# Reshaping a minibinder against phosphoglycolate phosphatase

The surface this binder covers lies near the C-terminal end of a phosphoglycolate phosphatase from a Phycisphaerales bacterium. It consists of a short strand, two helices and nearby loops, mixing small nonpolar side chains with charged ones.

Target sequence: MASRPVPDLVVFDLDGTLADTLRSIAEAMNAVLREEKLEEHPIDAYRRFAGDGAAWLVKRATGHRFNDQPEKIASLLQRFRERDEKTDVQFARPYVGVVEALDKIGAAGVGMAVLSNKEQAEATALAERLFGAGRFVEIVGHDGRWPLKPDPTGLLALVQRARTTPSRTVYVGDTDTDMRTGRAAGVYTVGCSWGFRDGEELVATGADVVIAHALELPVAVGLAR

The starting minibinder, 84 residues long: RVRPRIIIRALPDPDDAARFRRFAREREREFREQFGDDDVELTMDDDGTVILTVRTGEDDDDSRPLSAYRFMRSLRERWDELQR

Modelled complex:
Amino acid sequence: MASRPVPDLVVFDLDGTLADTLRSIAEAMNAVLREEKLEEHPIDAYRRFAGDGAAWLVKRATGHRFNDQPEKIASLLQRFRERDEKTDVQFARPYVGVVEALDKIGAAGVGMAVLSNKEQAEATALAERLFGAGRFVEIVGHDGRWPLKPDPTGLLALVQRARTTPSRTVYVGDTDTDMRTGRAAGVYTVGCSWGFRDGEELVATGADVVIAHALELPVAVGLAR
Amino acid sequence: RVRPRIIIRALPDPDDAARFRRFAREREREFREQFGDDDVELTMDDDGTVILTVRTGEDDDDSRPLSAYRFMRSLRERWDELQR
Repeated sequence: MASRPVPDLVVFDLDGTLADTLRSIAEAMNAVLREEKLEEHPIDAYRRFAGDGAAWLVKRATGHRFNDQPEKIASLLQRFRERDEKTDVQFARPYVGVVEALDKIGAAGVGMAVLSNKEQAEATALAERLFGAGRFVEIVGHDGRWPLKPDPTGLLALVQRARTTPSRTVYVGDTDTDMRTGRAAGVYTVGCSWGFRDGEELVATGADVVIAHALELPVAVGLAR
Repeated sequence: RVRPRIIIRALPDPDDAARFRRFAREREREFREQFGDDDVELTMDDDGTVILTVRTGEDDDDSRPLSAYRFMRSLRERWDELQR
């Protein structure tokens, strides 16, 4: 029957949704693990480690052996961040079709924003390098002012600053964390099965729609074909 | 009461849209046997996109949406096998 109304705002996750960063994350963390003489992981294992912020990435990648040592976690985290900045430049790129999809959504006059659990400076640098300064009305990463996803506060704050409503907003992500964020915020939520998690997990955690290719994004968020 | 959930799959090659659509339509009986007519709708666009729309209540479990997703994945996997 009827497609969704055209939204005022689409909010995107960055890693695993717009930007293919799996190798970048894995190379940076495996380098830290190698220095510590700890077990490295295949690149695909990082699909399960990433998404909940870099502190959880470090805890998971080290097998939780240092969870009770906050100074050790902080040290490993800092070394990861320093390396991740370089590996993002080296390896991160848009997923196939993402730039085209963003162009179509933007041409329709729809505002676009980023909401990521990635550090704020890194999220800004990556998004602007890959997609250009000025494409997003706002890029929100982690800087300690807001709880991380799946807490909906960051998403709801973006909606408020964009002077719109949850019912006129669409959230787009690739993990169970993203689906829970959109559901908790009362925002229509698109799951992207090309990213870190598979489509079954996205369905099971509350996606309103699951798409397999970025070129489906304009229609999935409510634009006409 | 009822919350529609839609599962969308992209077509791998636009030049195969008509063939993929026919392939999916031939499998429509399998779909009907698995889901019936009431809360699941299968539609197909001119570009070959096949869409399952699943309607569920707020308190319903995820079994029907998951089954629909698995059907779509299996449909795509079987198509890919035939192209080899």

At the outset, the binder's first strand pairs with the target's backbone at D208 and V210, while its second helix lies across the target's G199, E200, V203 and A204. Each variant makes one replacement in the baseline, the best design so far. All structures and binding changes here come from computation, and none has been checked by experiment.

## R78E

Does the R78E variant hold onto the target as well as before?

Prediction: Yes, about as well. This position in the binder's second helix makes no lasting contact with either side chain, which may be why reversing its charge matters little. R78 stays.

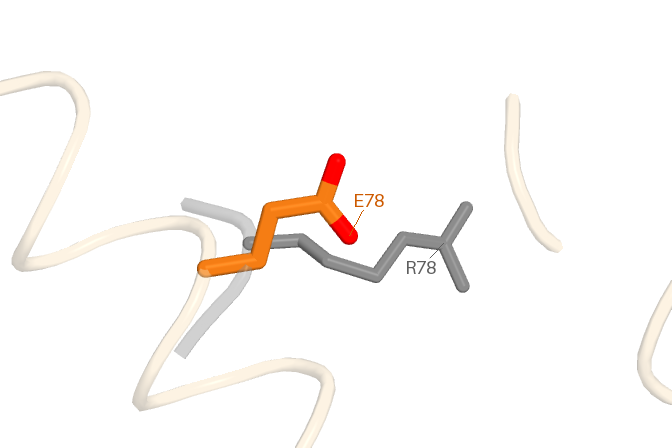
R78E, with no target residue near enough to draw; close-ups show the old side chain in gray, the new in orange and target residues in blue. In every panel, a dashed line is a polar contact in that particular model; the text goes by what most predictions agree on, which may be fewer bonds.

## D60E

Gain, loss or no change from D60E?

Prediction: Essentially no change. Neither acid engages the target from this binder loop. A salt bridge appears between the binder's R9 and the target's E216, but brings no clear benefit, and D60 stays.

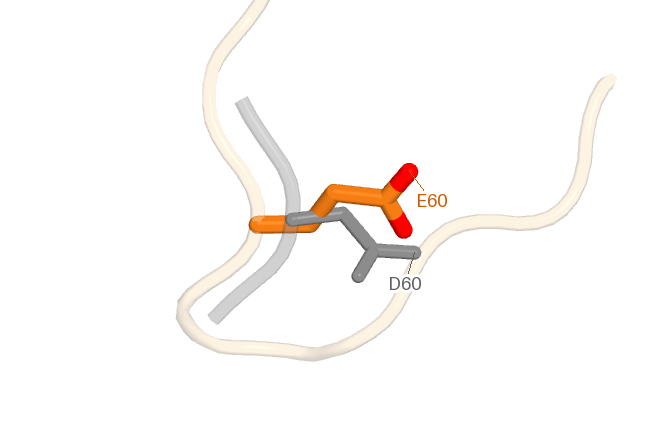
D60E, with no target residue close enough to show.

## A10M

True or false: A10M strengthens binding to the target.

Prediction: False; binding is essentially unchanged. Methionine offers more nonpolar surface, but like alanine it finds no steady partner from this binder loop. The bridge from R9 to the target's E216 appears again, and the baseline stands.

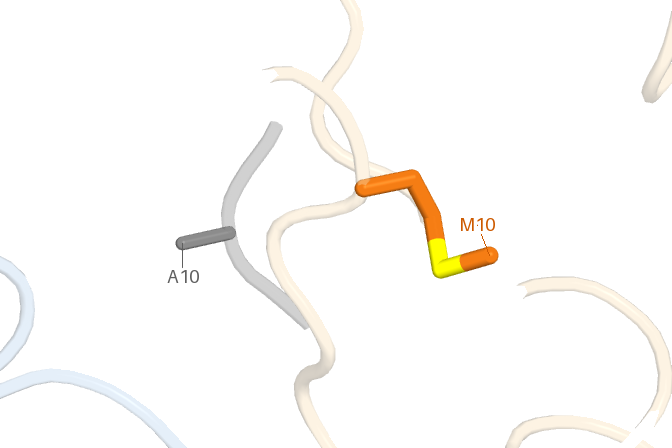
A10M, with the old binder laid onto the new pose and no target residue in range.

## R73K

True or false: R73K would boost the binder's affinity.

Prediction: False; affinity stays level. In the second helix, R73 rests against the target's E200 and forms a salt bridge with it. Lysine keeps the charge but loses the contact, suggesting that this bridge is dispensable. The replacement is not adopted.

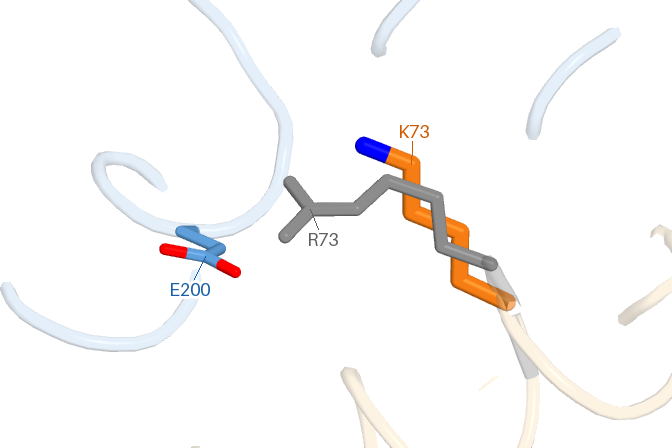
R73K beside the target's E200.

## L66A

Suppose someone swapped in L66A. Would that be an upgrade for binding?

Prediction: No, a downgrade. From the second helix, L66 covers the target's E200, V203 and A204. Alanine is probably too small to fill that space, although the variant's placement is too uncertain to read its contacts. Leucine stays.

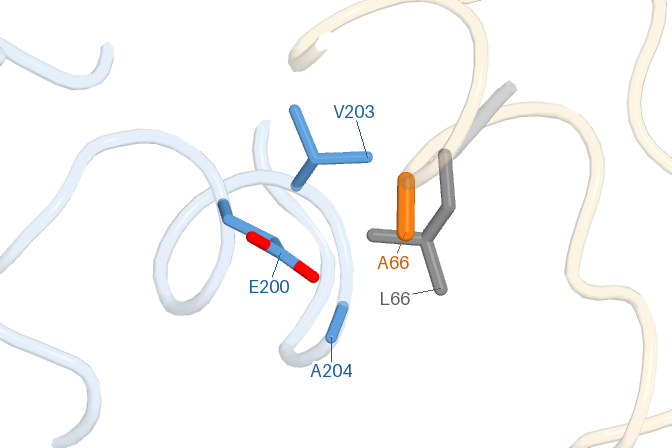
L66A with the target's E200, V203 and A204.

## D62V

How would D62V change the binder's engagement with the target?

Prediction: It leaves engagement about the same. Aspartate and valine both lean on the target's A204 from the second helix, so making this contact nonpolar seems to add little. D62 remains.

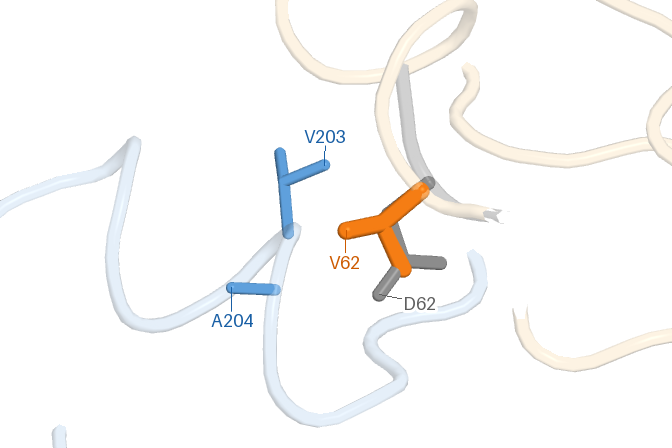
D62V near the target's V203 and A204.

## P4V

With P4V, does the binder hold on as well as before?

Prediction: Yes, and far better. P4, in the first strand, only grazes the target's D208, while valine brushes A207, D208, V209 and V210. Elsewhere, the binder's R3 gains a hydrogen bond to the backbone of the target's V203, I7 reaches A220, and Y69 meets V210.

Proline lacks a backbone NH and fits poorly within strands, whereas valine favors them. The gain plausibly comes from the strand settling into a better alignment. P4V enters the baseline.

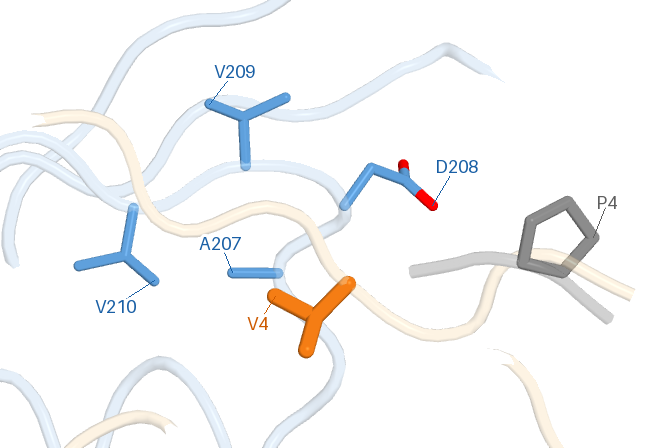
P4V with the target's A207, D208, V209 and V210, the old binder laid onto the new pose.

## R3P

Is R3P a gain, a loss or no change?

Prediction: A loss. Proline cannot donate R3's hydrogen bond to the target's V203 backbone and only skims D208. The missing bond or a stiffened first strand could be responsible, and a new contact between the binder's R5 and the target's V209 does not compensate. R3 stays.

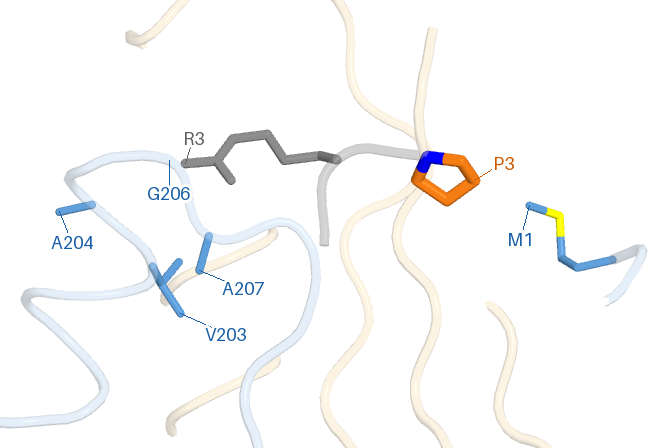
R3P with the target's M1, V203, A204, G206 and A207.

## R70E

True or false: R70E makes binding stronger.

Prediction: False; binding gets much weaker. R70, in the second helix, lies against the target's E200 and forms a salt bridge with it. Glutamate puts one negative charge beside another, likely turning attraction into repulsion. R70 is kept.

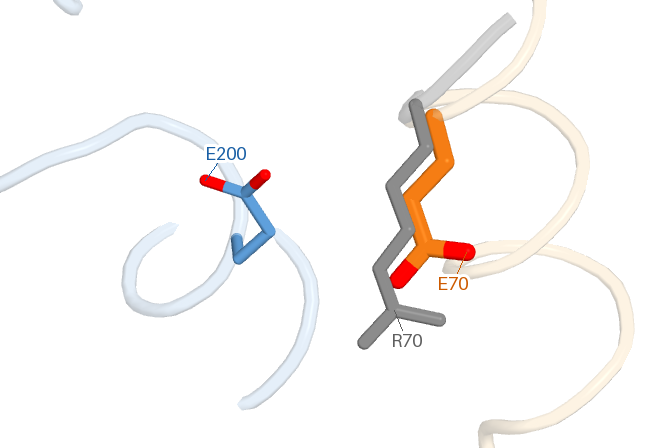
R70E next to the target's E200.

## I6F

True or false: I6F would raise affinity for the target.

Prediction: True, affinity goes up. In the current baseline, I6 of the first strand hardly reaches the target's V210. Phenylalanine settles against both V203 and V210, its larger ring apparently suiting this nonpolar patch. The binder's I7 and R9 also gain contact with the target's V219, though R70 no longer lies snugly against E200. I6F is carried forward.

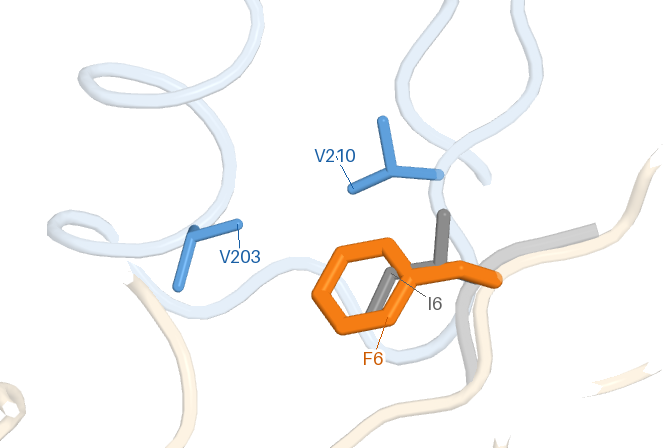
I6F with the target's V203 and V210.

## L66F

Would swapping in L66F be an upgrade?

Prediction: No, more of a wash. Leucine now touches the target's E200 and V203, and phenylalanine adds A204. The binder's R70 regains its fit against E200 and R73 bridges to D198, but Y69 loses V203. Given the alanine result, the position seems to need bulk, with leucine providing enough. L66 stays.

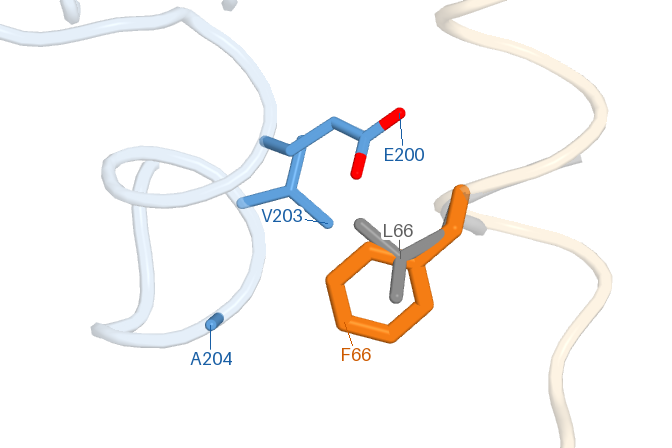
L66F with the target's E200, V203 and A204.

## R9Q

What would R9Q do to engagement with the target?

Prediction: It leaves engagement essentially unchanged. Both residues touch the target's E216 from the first strand and make a backbone hydrogen bond to it. Glutamine trades V219 for R225, and the binder's R73 bridges to the target's D198. A positive charge looks optional at position 9, but R9 stays.

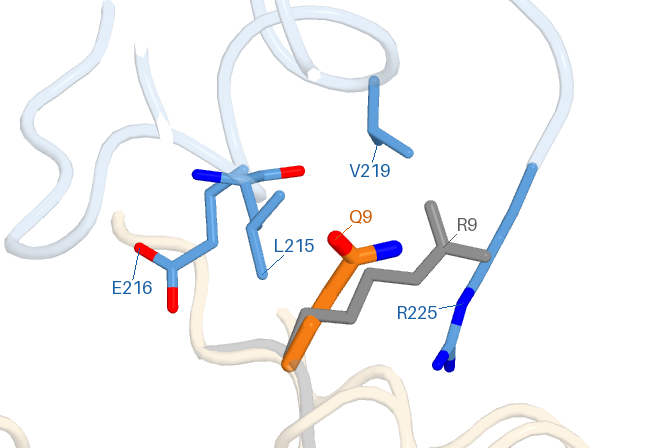
R9Q with the target's L215, E216, V219 and R225.

## D62N

Does the D62N variant hold on as well as the baseline?

Prediction: Yes, just as well. The binder's aspartate now only brushes the target's A204, while asparagine hydrogen-bonds to its backbone. Such a bond may do little more than replace one to water. D62 is retained.

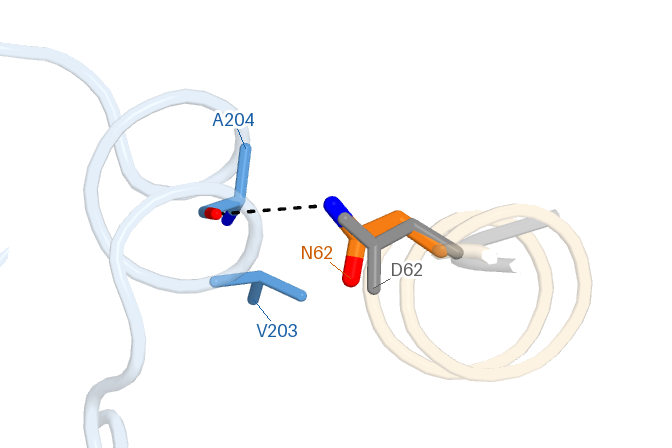
D62N near the target's V203 and A204.

## R5N

Gain, loss or no change from R5N?

Prediction: A large loss. R5 pairs backbone to backbone with the target's D208 and V210, but asparagine keeps only V210. The binder's R9 and Y69 also lose hydrogen bonds to the target's E216 and G199, respectively, although R70 sits closer against E200. Asparagine is short and a poor strand former, so it may loosen the whole pairing. R5 stays.

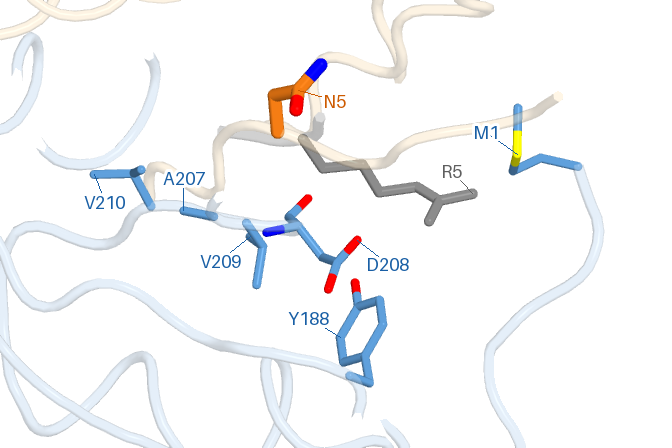
R5N with the target's M1, Y188, A207, D208, V209 and V210.

## I8Y

True or false: I8Y strengthens binding.

Prediction: True, binding improves. Either side chain makes only glancing contact with the target's E216 from the first strand. The binder's R9 gains contact with the target's R225, while I7 loses I211. These shifts do not clearly explain the improvement. I8Y joins the baseline.

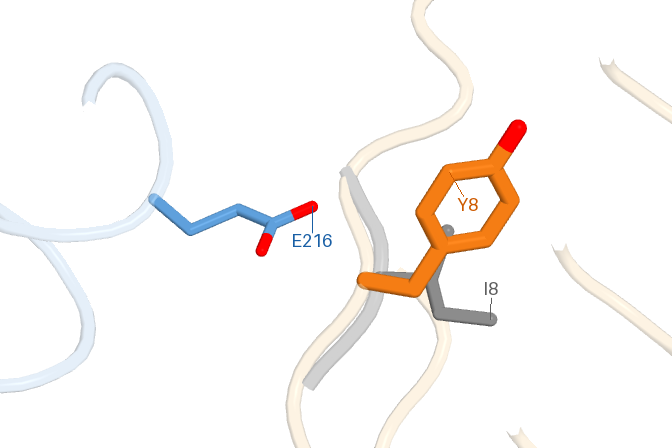
I8Y near the target's E216.

## R73K on the updated baseline

True or false: with V4, F6 and Y8 in place, R73K would boost affinity.

Prediction: False; affinity stays level. Lysine again gives up the salt bridge to the target's E200 at no apparent cost, perhaps because the binder's R70 still pairs with that glutamate. R73 remains.

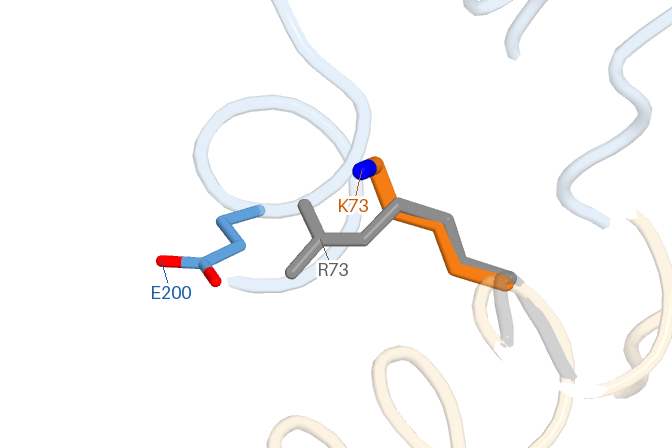
R73K and the target's E200.

## R19A

Suppose R19A were swapped in. Would binding get an upgrade?

Prediction: No, it is about even. Neither residue has a stable contact with the target from the binder's first helix. R9 loses touch with the target's R225, seemingly without consequence, and the baseline stands.

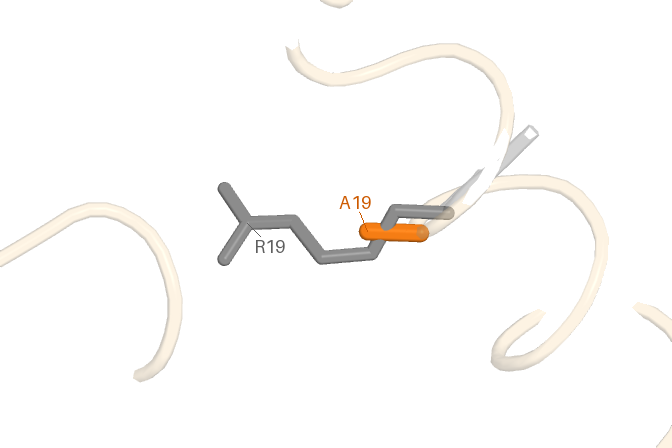
R19A, with no target residue near enough to draw.

## R5K

How would R5K change the binder's engagement?

Prediction: It leaves engagement much as it was. Lysine lacks the hydrogen bond that R5 now makes to the target's Y188, but preserves the backbone pairing with D208 and V210 and rests against V209. The binder's R76 also meets the target's H213. Unlike asparagine, lysine is long and positively charged, which may be what this position needs. R5 stays.

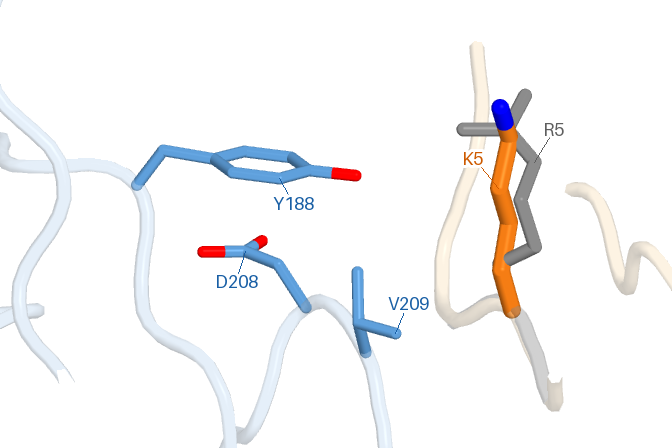
R5K with the target's Y188, D208 and V209.

## The resulting design

The best design combines P4V, I6F and I8Y, all in the first strand. It is predicted to bind far better than the start, with a confidently modelled interface.

Final sequence: RVRVRFIYRALPDPDDAARFRRFAREREREFREQFGDDDVELTMDDDGTVILTVRTGEDDDDSRPLSAYRFMRSLRERWDELQR

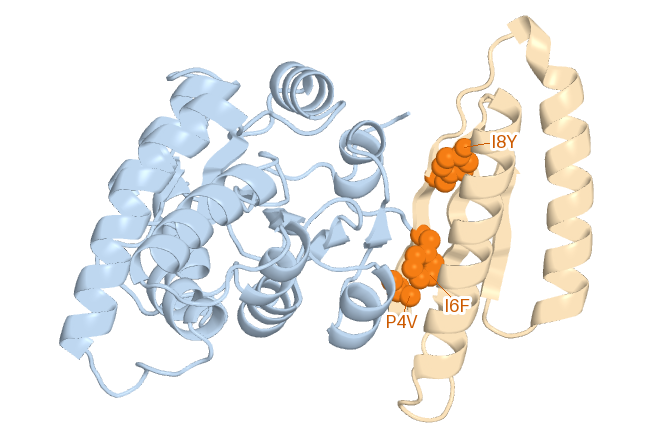
The final complex, with the target in pale blue, the binder in pale orange and side chains that differ from the start as orange spheres.

## What this target wants

The predictions favor a binder strand that pairs with the target's backbone at D208 and V210. Along that strand, they prefer arginine over proline at position 3, valine over proline at 4, and arginine or lysine over asparagine at 5. An aromatic ring at 6 covers the target's V203 and V210, while I7 lies against V209, V219 and A220. Tyrosine is favored at 8, for unclear reasons.

On the binder's second helix, the predictions favor leucine or phenylalanine at 66 and arginine at 70, facing the target's E200. Y69 also spans this patch, though it was never varied. Binder positions 9, 10, 19, 60, 62, 73 and 78 tolerate the replacements tried. The choices to avoid are proline early in the strand, asparagine at 5, alanine at 66 and a negative charge at 70.